The target is an OmpR/PhoB-type domain-containing protein from Sphingobium sp.

Target sequence: MPLKVQRGRLMVMSEPWRTFWDGREIPLFGRMESRYLSLLLRFGEVGLGAFEMLLGEDTSARAVPVHMSRLRKALIGKPVKIENIHGWGYRLKMEDNP

Starting nanobody, numbered sequentially along the chain: QVQLVESGGGSVQAGGSLRLSCAASGSTSNIDMMAWFRQAPGKGREGVAVIFGGEALNDAVKGRFTISQDNAKNTLYLQMNSLKPEDTAMYYCAALAQDGASRTSGDSSGKLYWGQGTQVTVSS

Structure prediction before any mutation:
């Protein structure tokens, strides 16, 4: 039951976790970044608890910002932004090309 | 607009097994992430296992517990083997699903939904 999520020019697949821009695979730091991106593609806005849920009990909640930083770095130069929603979570904003 | 109902809890002797179930109902078509959490008396709620995109992502309880799901029935399972008294806790099901209203143009927000919990008691 692999996952496939697409929003605009971004697409994420599972089994294995791979991320694509305009159909071409792009390097992410690791699987967690693909998972986080898939949530943002699916919902647009995602509460912090969902990202923390993926970390499990043995991982500090402080790891969420590290994964987001790595994800933002991988998206440099692309017309997308990952924005903090202070006190709540994160949002993906596609900078549309009308 | 997701409801989660856990079942299968109970009392069992150490070394025994239990299988917990979580039935999801309501707007279930977009549930890709579900999890089991537990809370022992006097402790915080802790994650046990997560299923995301059809993969079990966390190795909970050193392989004694196995998370699985039946997409046709919108049901999440937790197979609990080799139970120990320290596994005694209230077990909760959680799911990430849409909350129905978009906060941004073109999309809706993801929201965590929780069940009421089912008690597991393991005696020595």
């Amino acid at each position: 039951m692999p996952l496939k999520v697409q929003r605009g020019r971004l697409m994420v697949m599972s089994e294995p976790w791979r991320t694509f821009w305009d159909g071409r695979e792009i390097p992410l730091f690791g699987r967690m970044e693909s998972r986080y991106l898939s949530l943002l593609l699916r919902f647009g806005e995602v509460g912090l608890g969902a990202f923390e849920m993926l970390l499990g009990e043995d991982t500090s909640a402080r790891a969420v910002p590290v994964h987001m930083s790595r994800l933002r770095k991988a998206l440099i130069g692309k017309p997308v932004k990952i924005e903090n929603i202070h006190g709540w979570g994160y949002r993906l904003k596609m900078e549309d090309n009308p | 607009q997701v409801q989660l109902v856990e079942s299968g809890g109970g009392s069992v002797q150490a070394g025994g097994s239990l299988r917990l179930s979580c039935a999801a109902s309501g707007s279930t078509s977009n549930i890709d992430m579900m999890a089991w959490f537990r809370q022992a008396p006097g402790k915080g709620r802790e994650g046990v296992a997560v299923i995301f995109g059809g993969e079990a992502l966390n190795d909970a309880v050193k392989g004694r517990f196995t998370i699985s799901q039946d997409n046709a029935k919108n049901t999440l399972y937790l197979q609990m083997n080799s139970l120990k008294p320290e596994d005694t806790a209230m077990y909760y099901c959680a799911a990430l699903a849409q909350d129905g209203a978009s906060r941004t143009s073109g999309d809706s927000s993801g929201k965590l939904y929780w069940g009421q919990g089912t008690q597991v008691t393991v005696s020595s």

Every structure here is computed, and the effect of each change is inferred from those predictions rather than measured.

## Step 1: Ala56 and Asn58

Here Ala56 to Ile and Asn58 to Phe raise predicted binding sharply. Both sit in the binder's CDR2, where alanine had no lasting contact and asparagine only brushed the target. Now Ile56 rests against the target's Arg35, and Phe58 against its Leu55 and Gly56. Larger nonpolar side chains probably bury more surface, though we can't divide the credit. This becomes the running best.

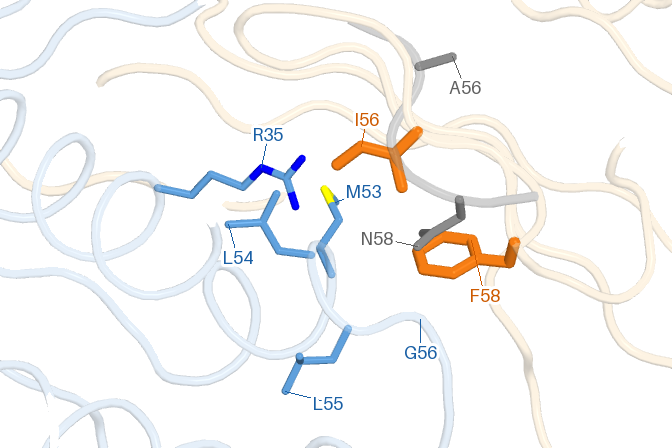
Ala56 to Ile and Asn58 to Phe near target Arg35, Leu55 and Gly56, with old side chains gray, new ones orange and target residues blue. In every panel, a dashed line is a polar contact in that particular model; the text counts only contacts that most of the models share.

## Step 2: Ala95, Asp107 and Ser108

With Ala95 to Arg, Asp107 to Tyr and Ser108 to Met, all in CDR3, predicted binding weakens. Position 95 stays off the target. Tyr107 gives up a salt bridge to target Arg7 to lie along Glu45, Arg91 and Lys93, while Met108 leans on target Phe43. The added contact evidently doesn't pay, so we keep the running best.

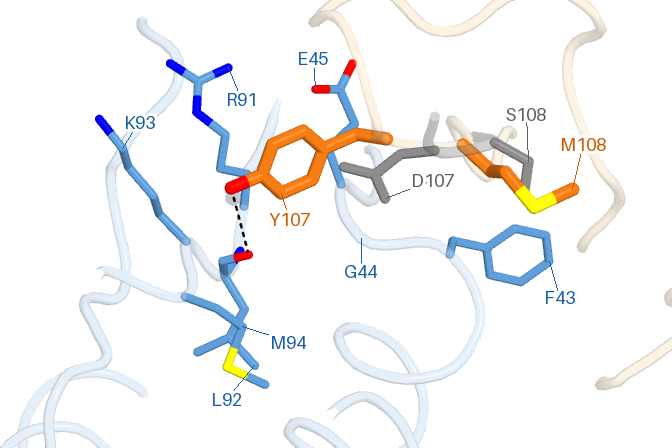
Asp107 to Tyr and Ser108 to Met near target Phe43, Glu45, Arg91 and Lys93.

## Step 3: Gly53, Ile56 and Leu96

Honestly, the mutant with Gly53 to Met, Ile56 to Lys and Leu96 to Glu looks like a big step backward in prediction. It can't be placed reliably, so we only have the old contacts. Gly53's backbone hydrogen-bonded to target Ser14, Ile56 met Arg35, and Leu96 met Phe43 and Ala50. Lysine beside arginine and glutamate on a nonpolar patch are both plausible liabilities. We drop all three.

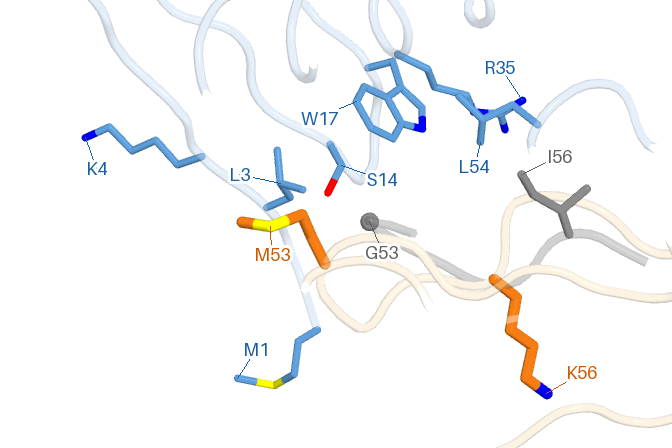
Gly53 to Met and Ile56 to Lys, laid onto the earlier pose, near target Ser14, Trp17 and Arg35.

## Step 4: Asp107 and Leu112

Here Asp107 to Trp and Leu112 to Phe lower predicted binding steeply. Trp107 trades the bridge to target Arg7 for contact with Phe43 and Ala50, while Phe112 keeps leucine's partners, target Gly49 and Met53. CDR3 also loses backbone hydrogen bonds to target Gly44 and Glu45, suggesting that the bulk displaces the loop. Neither change stays.

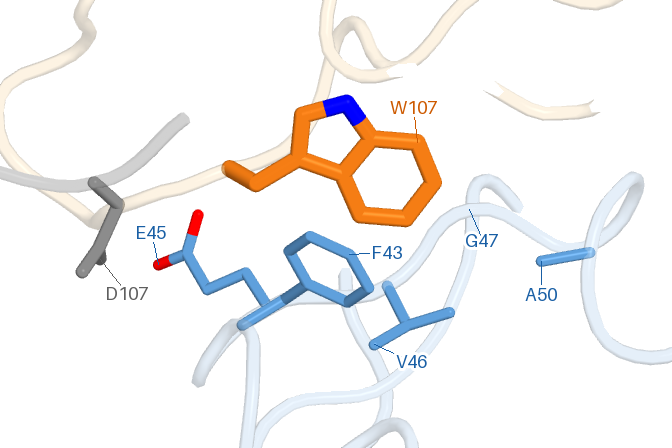
Asp107 to Trp, with the old binder laid onto the new pose, near target Phe43, Glu45 and Ala50.

## Step 5: Asp107, Ser109 and Gly110

With Asp107 to Gly, Ser109 to Arg and Gly110 to Pro, predicted binding improves. Where serine hardly reached, Arg109 forms a salt bridge with target Glu45 and lies against Trp88, despite the like charge of Arg91 nearby. Pro110 swaps a backbone bond to target Glu45 for contact with Phe43, and may stiffen the loop. Gly107 forfeits the bridge to target Arg7, which is apparently dispensable in this combination. This is the new running best.

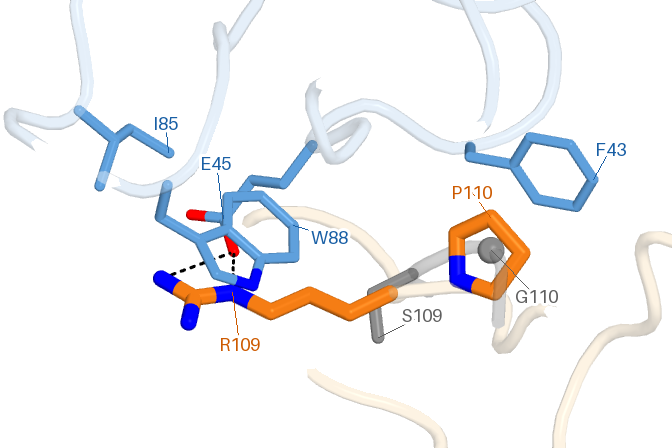
Ser109 to Arg and Gly110 to Pro near target Phe43, Glu45 and Trp88.

## Step 6: Leu96 and Leu112

Honestly, the Leu96 to His and Leu112 to Phe mutant looks like a major predicted setback. Both keep their target partners, Ala50 for position 96, and Gly49 and Met53 for 112. But the binder's Arg109 loses its bridge to target Glu45, and Ser108 its backbone bond to Phe43. Rings here may push CDR3 out of position. The running best stands.

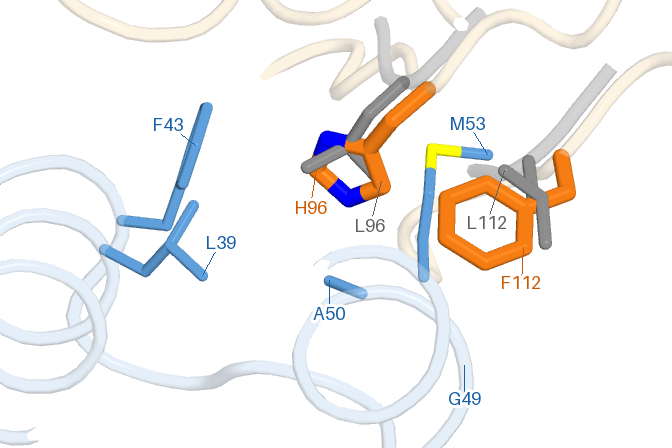
Leu96 to His and Leu112 to Phe near target Gly49, Ala50 and Met53.

## Step 7: Gly53 and Ile56

Here Gly53 to Phe and Ile56 to Glu greatly lower predicted binding. The pose shifts, and Phe53 meets target Leu3 and Arg42 in place of glycine's bond to Ser14. You might expect Glu56 to pair with target Arg35, but it finds no stable partner, and the binder's Phe58 leaves target Leu55. We discard both changes.

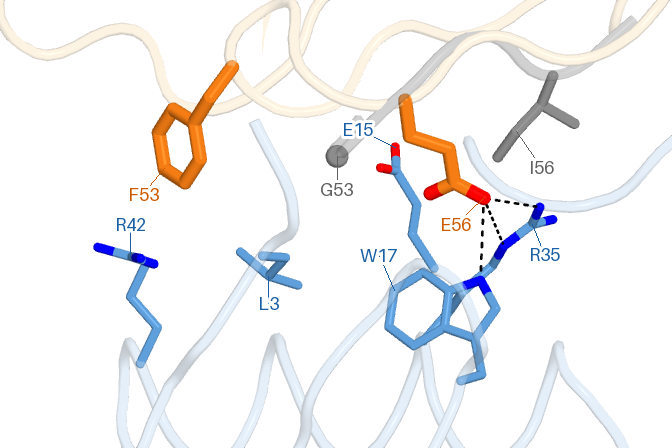
Gly53 to Phe and Ile56 to Glu, with the old binder laid onto the new pose, near target Leu3, Arg35 and Arg42.

## Step 8: Asp32, Gln98 and Leu112

With Asp32 to Glu, Gln98 to Glu and Leu112 to Ile, predicted binding improves. In CDR1, Glu32 preserves the salt bridge to target Arg42. Glu98 settles against target Phe43, which glutamine only grazed, and Ile112 still covers Gly49 and Met53. The contacts explain little, though extra negative charge near Arg42 may help. All three enter the running best.

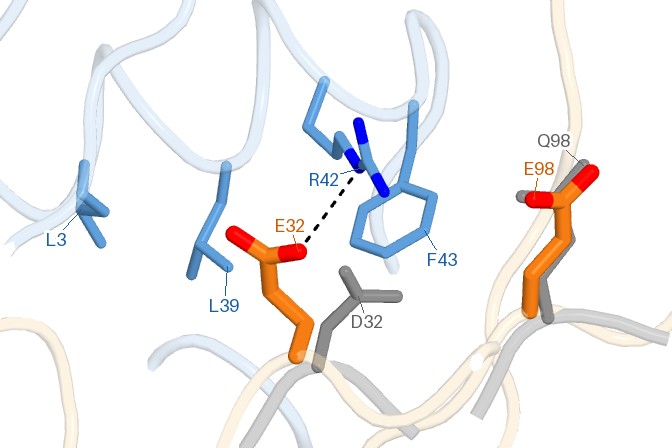
Asp32 to Glu and Gln98 to Glu near target Arg42 and Phe43.

## Step 9: Phe52, Leu96 and Gly107

Honestly, the mutant with Phe52 to Ile, Leu96 to Ile and Gly107 to Glu looks far weaker in prediction. CDR2's Phe52 spanned target Leu3, Trp17, Arg35, Leu39 and Leu54; isoleucine misses Leu3 and Leu39. Ile96 adds target Phe43 and Met53, and Glu107 bridges to Arg7, but these may not make up for an underfilled pocket. We keep the running best.

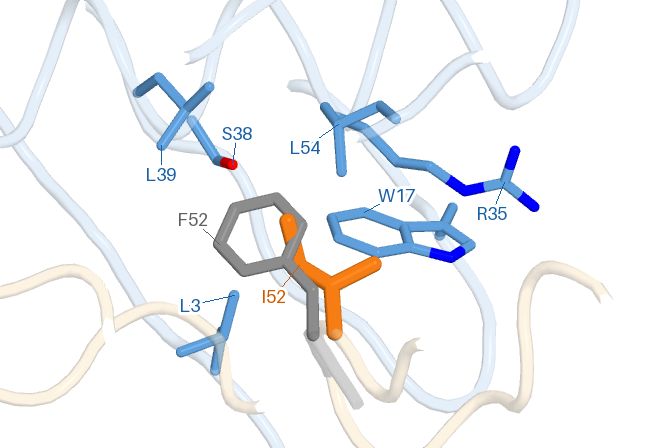
Phe52 to Ile among target Leu3, Trp17, Arg35, Leu39 and Leu54.

## Step 10: Phe52 and Pro110

Here Phe52 to Trp and Pro110 to Tyr cut predicted binding heavily. Trp52 leaves target Arg35, reaches Arg42 and Phe43, and hydrogen-bonds to Ser38. Tyr110 meets target Phe43, as proline did. Meanwhile the binder's Glu32 sits less closely against Arg42, and its Glu98 and Ser108 lose their hold on Phe43. The larger rings may crowd their neighbours, and neither is kept.

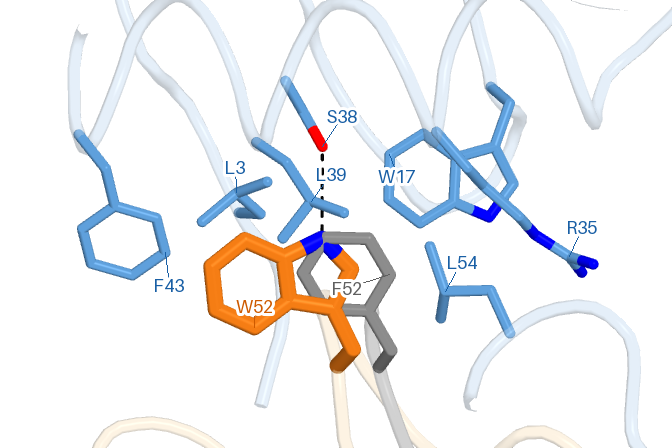
Phe52 to Trp among target Leu3, Trp17, Ser38, Leu39 and Phe43.

## Step 11: Glu55 and Ser105

With Glu55 to Thr in CDR2 and Ser105 to Asp in CDR3, predicted binding holds steady. Neither position engages the target consistently, before or after, which probably explains the indifference. New contacts between the framework and target Gly56 bring no clear gain. The running best is unchanged.

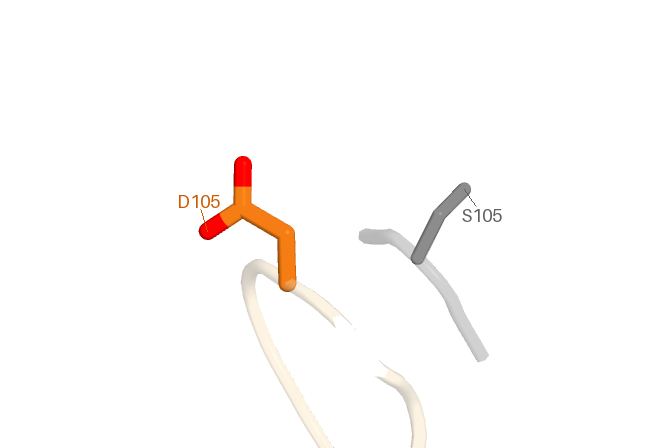
Ser105 to Asp, with no target residue close enough to draw.

## Step 12: Met33, Leu57 and Ser108

Honestly, the mutant with Met33 to Leu, Leu57 to Tyr and Ser108 to Arg looks like a wash in prediction. Leu33 keeps target Met53 but loses methionine's reach to Leu39 and Leu54. Position 57 stays clear of the target. Arg108 retains the bond to target Phe43, which runs between backbones and needs no particular side chain. Nothing carries forward.

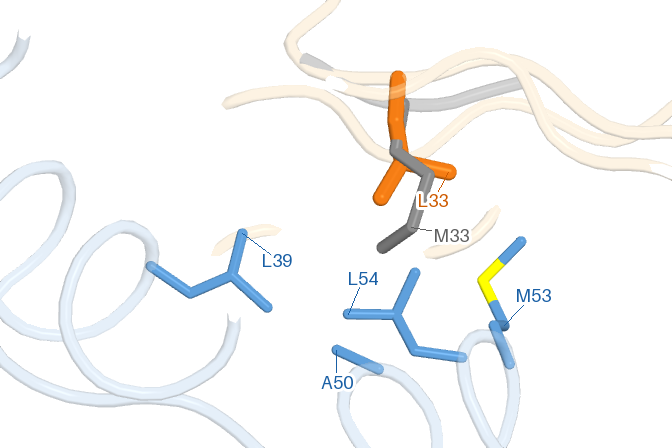
Met33 to Leu near target Leu39, Met53 and Leu54.

## Step 13: Gly53, Asp59 and Leu96

Here Gly53 to Arg, Asp59 to Tyr and Leu96 to Phe lower predicted binding drastically. Previously, Gly53 bonded to target Ser14, Asp59 skimmed Glu57, and Leu96 rested on Ala50. The variant has no trustworthy placement, so crowding by three larger side chains is only a guess. We stay with the running best.

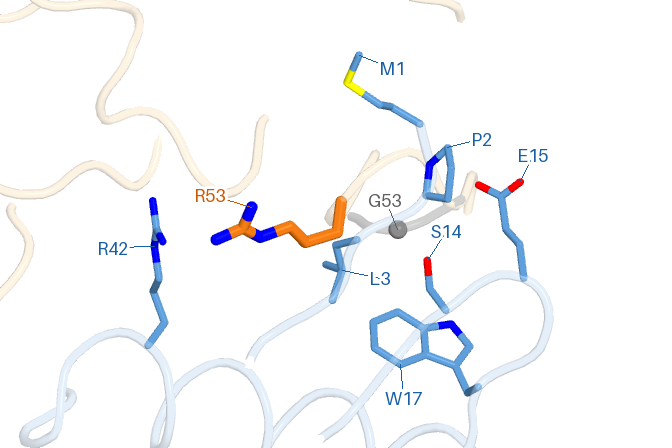
Gly53 to Arg, laid onto the earlier pose, near target Leu3, Ser14 and Trp17.

## Step 14: Glu32, Gly53 and Asp59

With Glu32 to Leu, Gly53 to Arg and Asp59 to Glu, predicted binding weakens severely. The binder adopts a different pose, with Arg53 against target Phe43 and Glu59 grazing Met1 and Glu15. Leu32 cannot make the salt bridge to target Arg42 and drifts out of contact. Losing that anchor while adding a positive charge nearby could explain the move. All three are dropped.

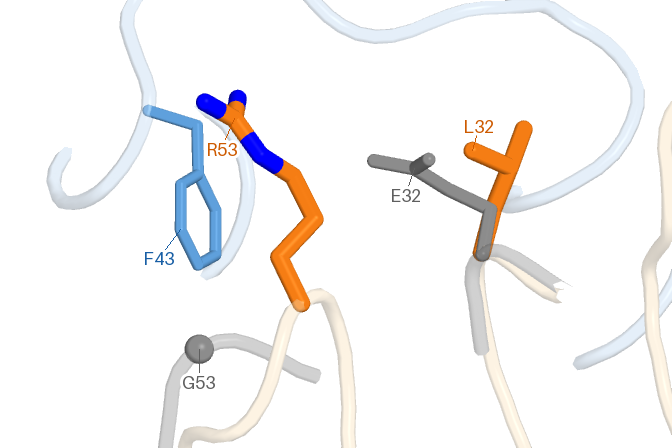
Glu32 to Leu and Gly53 to Arg, with the old binder laid onto the new pose, and target Phe43.

## Step 15: Phe58, Thr104 and Arg109

Honestly, the mutant with Phe58 to Leu, Thr104 to Arg and Arg109 to Tyr looks like a predicted step backward. Arg104, replacing a marginal contact, takes over the bridge to target Glu45, while Tyr109 keeps only Trp88. Leu58 loses target Leu54 and Leu55, and the binder's Ile56 leaves Arg35. Since Glu45 still has a partner, the loosened CDR2 is a reasonable suspect. The running best stays.

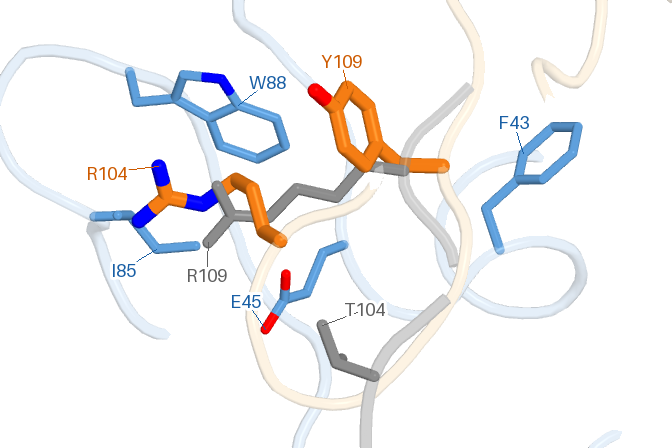
Thr104 to Arg and Arg109 to Tyr near target Glu45 and Trp88.

## Step 16: Ser105 and Ser108

Here Ser105 to Asp and Ser108 to Arg keep predicted binding steady. Position 105 again stays away from the target. Arg108 exchanges the backbone bond with target Phe43 for a hydrogen bond to the backbone of Arg42, apparently an even trade. We keep both serines.

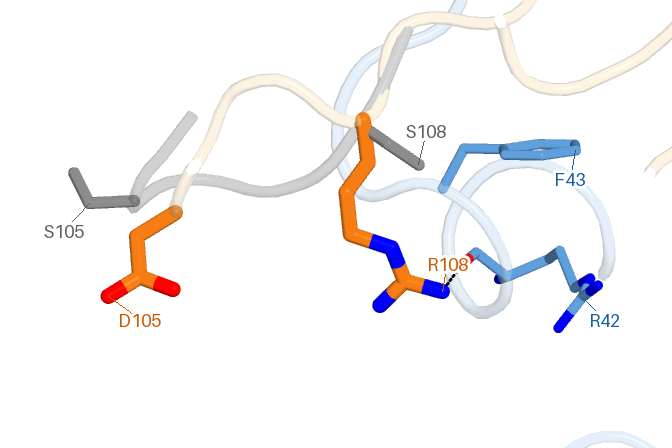
Ser105 to Asp and Ser108 to Arg, with target Arg42 and Phe43.

## Step 17: Gly53 and Ser108

With Gly53 to Tyr and Ser108 to Asn, predicted binding holds steady. Tyr53 replaces the bond to target Ser14 with contacts to Pro2, Leu3 and Trp17, while the binder's Phe52 lets go of Leu3. Asn108 merely brushes target Phe43. So position 53 can take a large residue, and size alone doesn't explain the earlier losses. The running best remains.

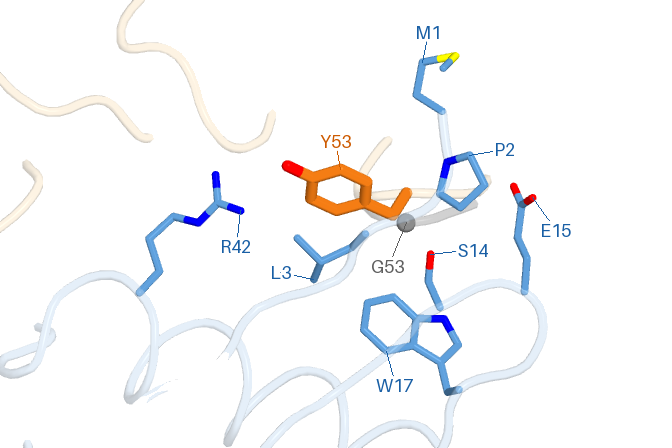
Gly53 to Tyr near target Pro2, Leu3, Ser14 and Trp17.

## Step 18: Glu32, Met33 and Asp59

Honestly, the mutant with Glu32 to Gln, Met33 to Phe and Asp59 to Asn looks weaker in prediction. Gln32 offers target Arg42 a neutral hydrogen bond instead of a salt bridge, a plausible cost. Phe33 keeps methionine's partners, Asn59 loses a faint contact with target Glu57, and the binder's Ile56 slips off Arg35. None is kept.

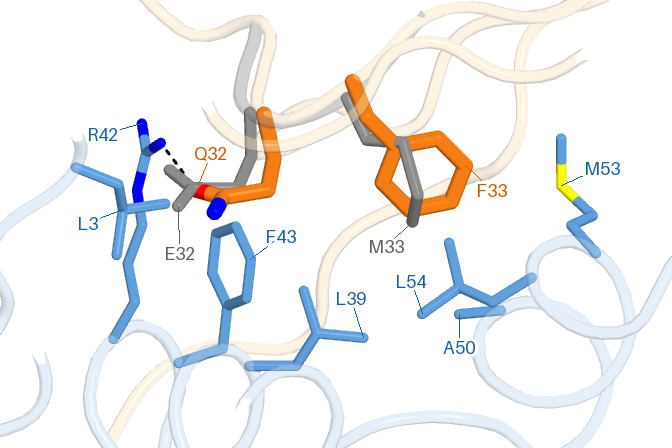
Glu32 to Gln and Met33 to Phe near target Leu39, Arg42, Met53 and Leu54.

## Step 19: Val50 and Ala94

Here Val50 to Ile and Ala94 to Trp lower predicted binding substantially. Both go from grazing target Met53 to pressing against it. But the binder's Ile112 loses Met53, and its Phe58 loses target Leu54 and Leu55, as though the added bulk props the surfaces apart. We discard both.

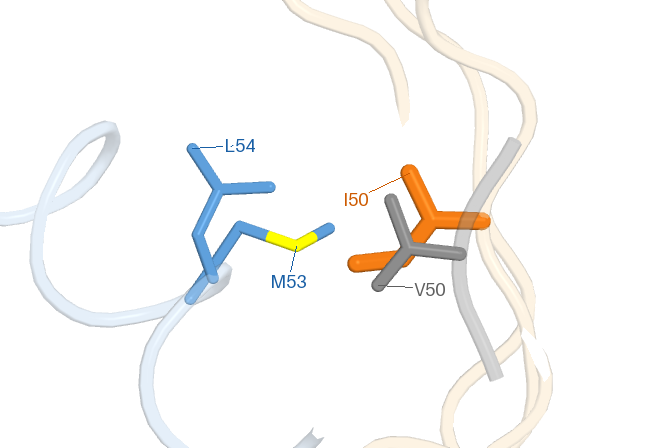
Val50 to Ile near target Met53 and Leu54.

## What this target wants

The best design overall comes from step 8 and includes the changes from steps 1 and 5. Its interface is confidently modelled, and its predicted binding is far better than the start's.

Final sequence: QVQLVESGGGSVQAGGSLRLSCAASGSTSNIEMMAWFRQAPGKGREGVAVIFGGEILFDAVKGRFTISQDNAKNTLYLQMNSLKPEDTAMYYCAALAEDGASRTSGGSRPKIYWGQGTQVTVSS

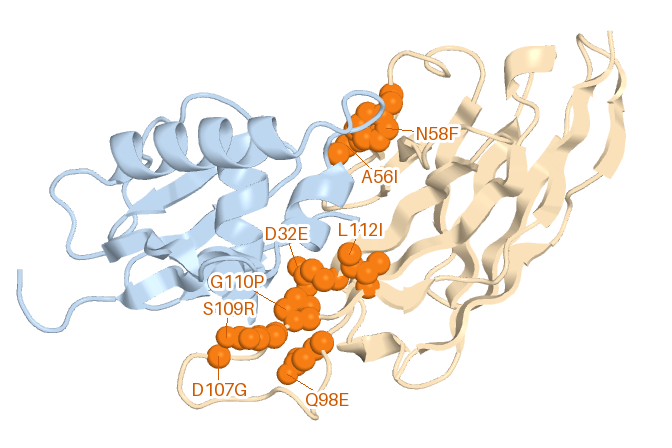
The final complex, with the target pale blue, the binder pale orange and side chains that differ from the start as orange spheres.

Every step combines changes, so these preferences are inferences. The predictions favor a well-fitted nonpolar centre. Binder Phe52 fills the pocket around target Leu3, Trp17, Leu39 and Leu54, with Ile56 against Arg35 and Phe58 across Leu54 to Gly56. Binder Met33, framework Phe37 and Ile112 gather around target Met53, while Leu96 covers Ala50.

Around that centre, they favor complementary charges: an acid at binder position 32 for target Arg42, and arginine at 109 for Glu45 and Trp88. Binder Glu98, Pro110 and the backbone of Ser108 hold target Phe43. Positions 55, 57, 105 and 108 appear tolerant.

The predictions argue against resizing Phe52, neutralizing position 32, charging 53 or 56, replacing Leu96, or adding bulk at 50, 94, 107 and 112. Above all, they favor side chains that add contact while leaving their neighbours' contacts in place.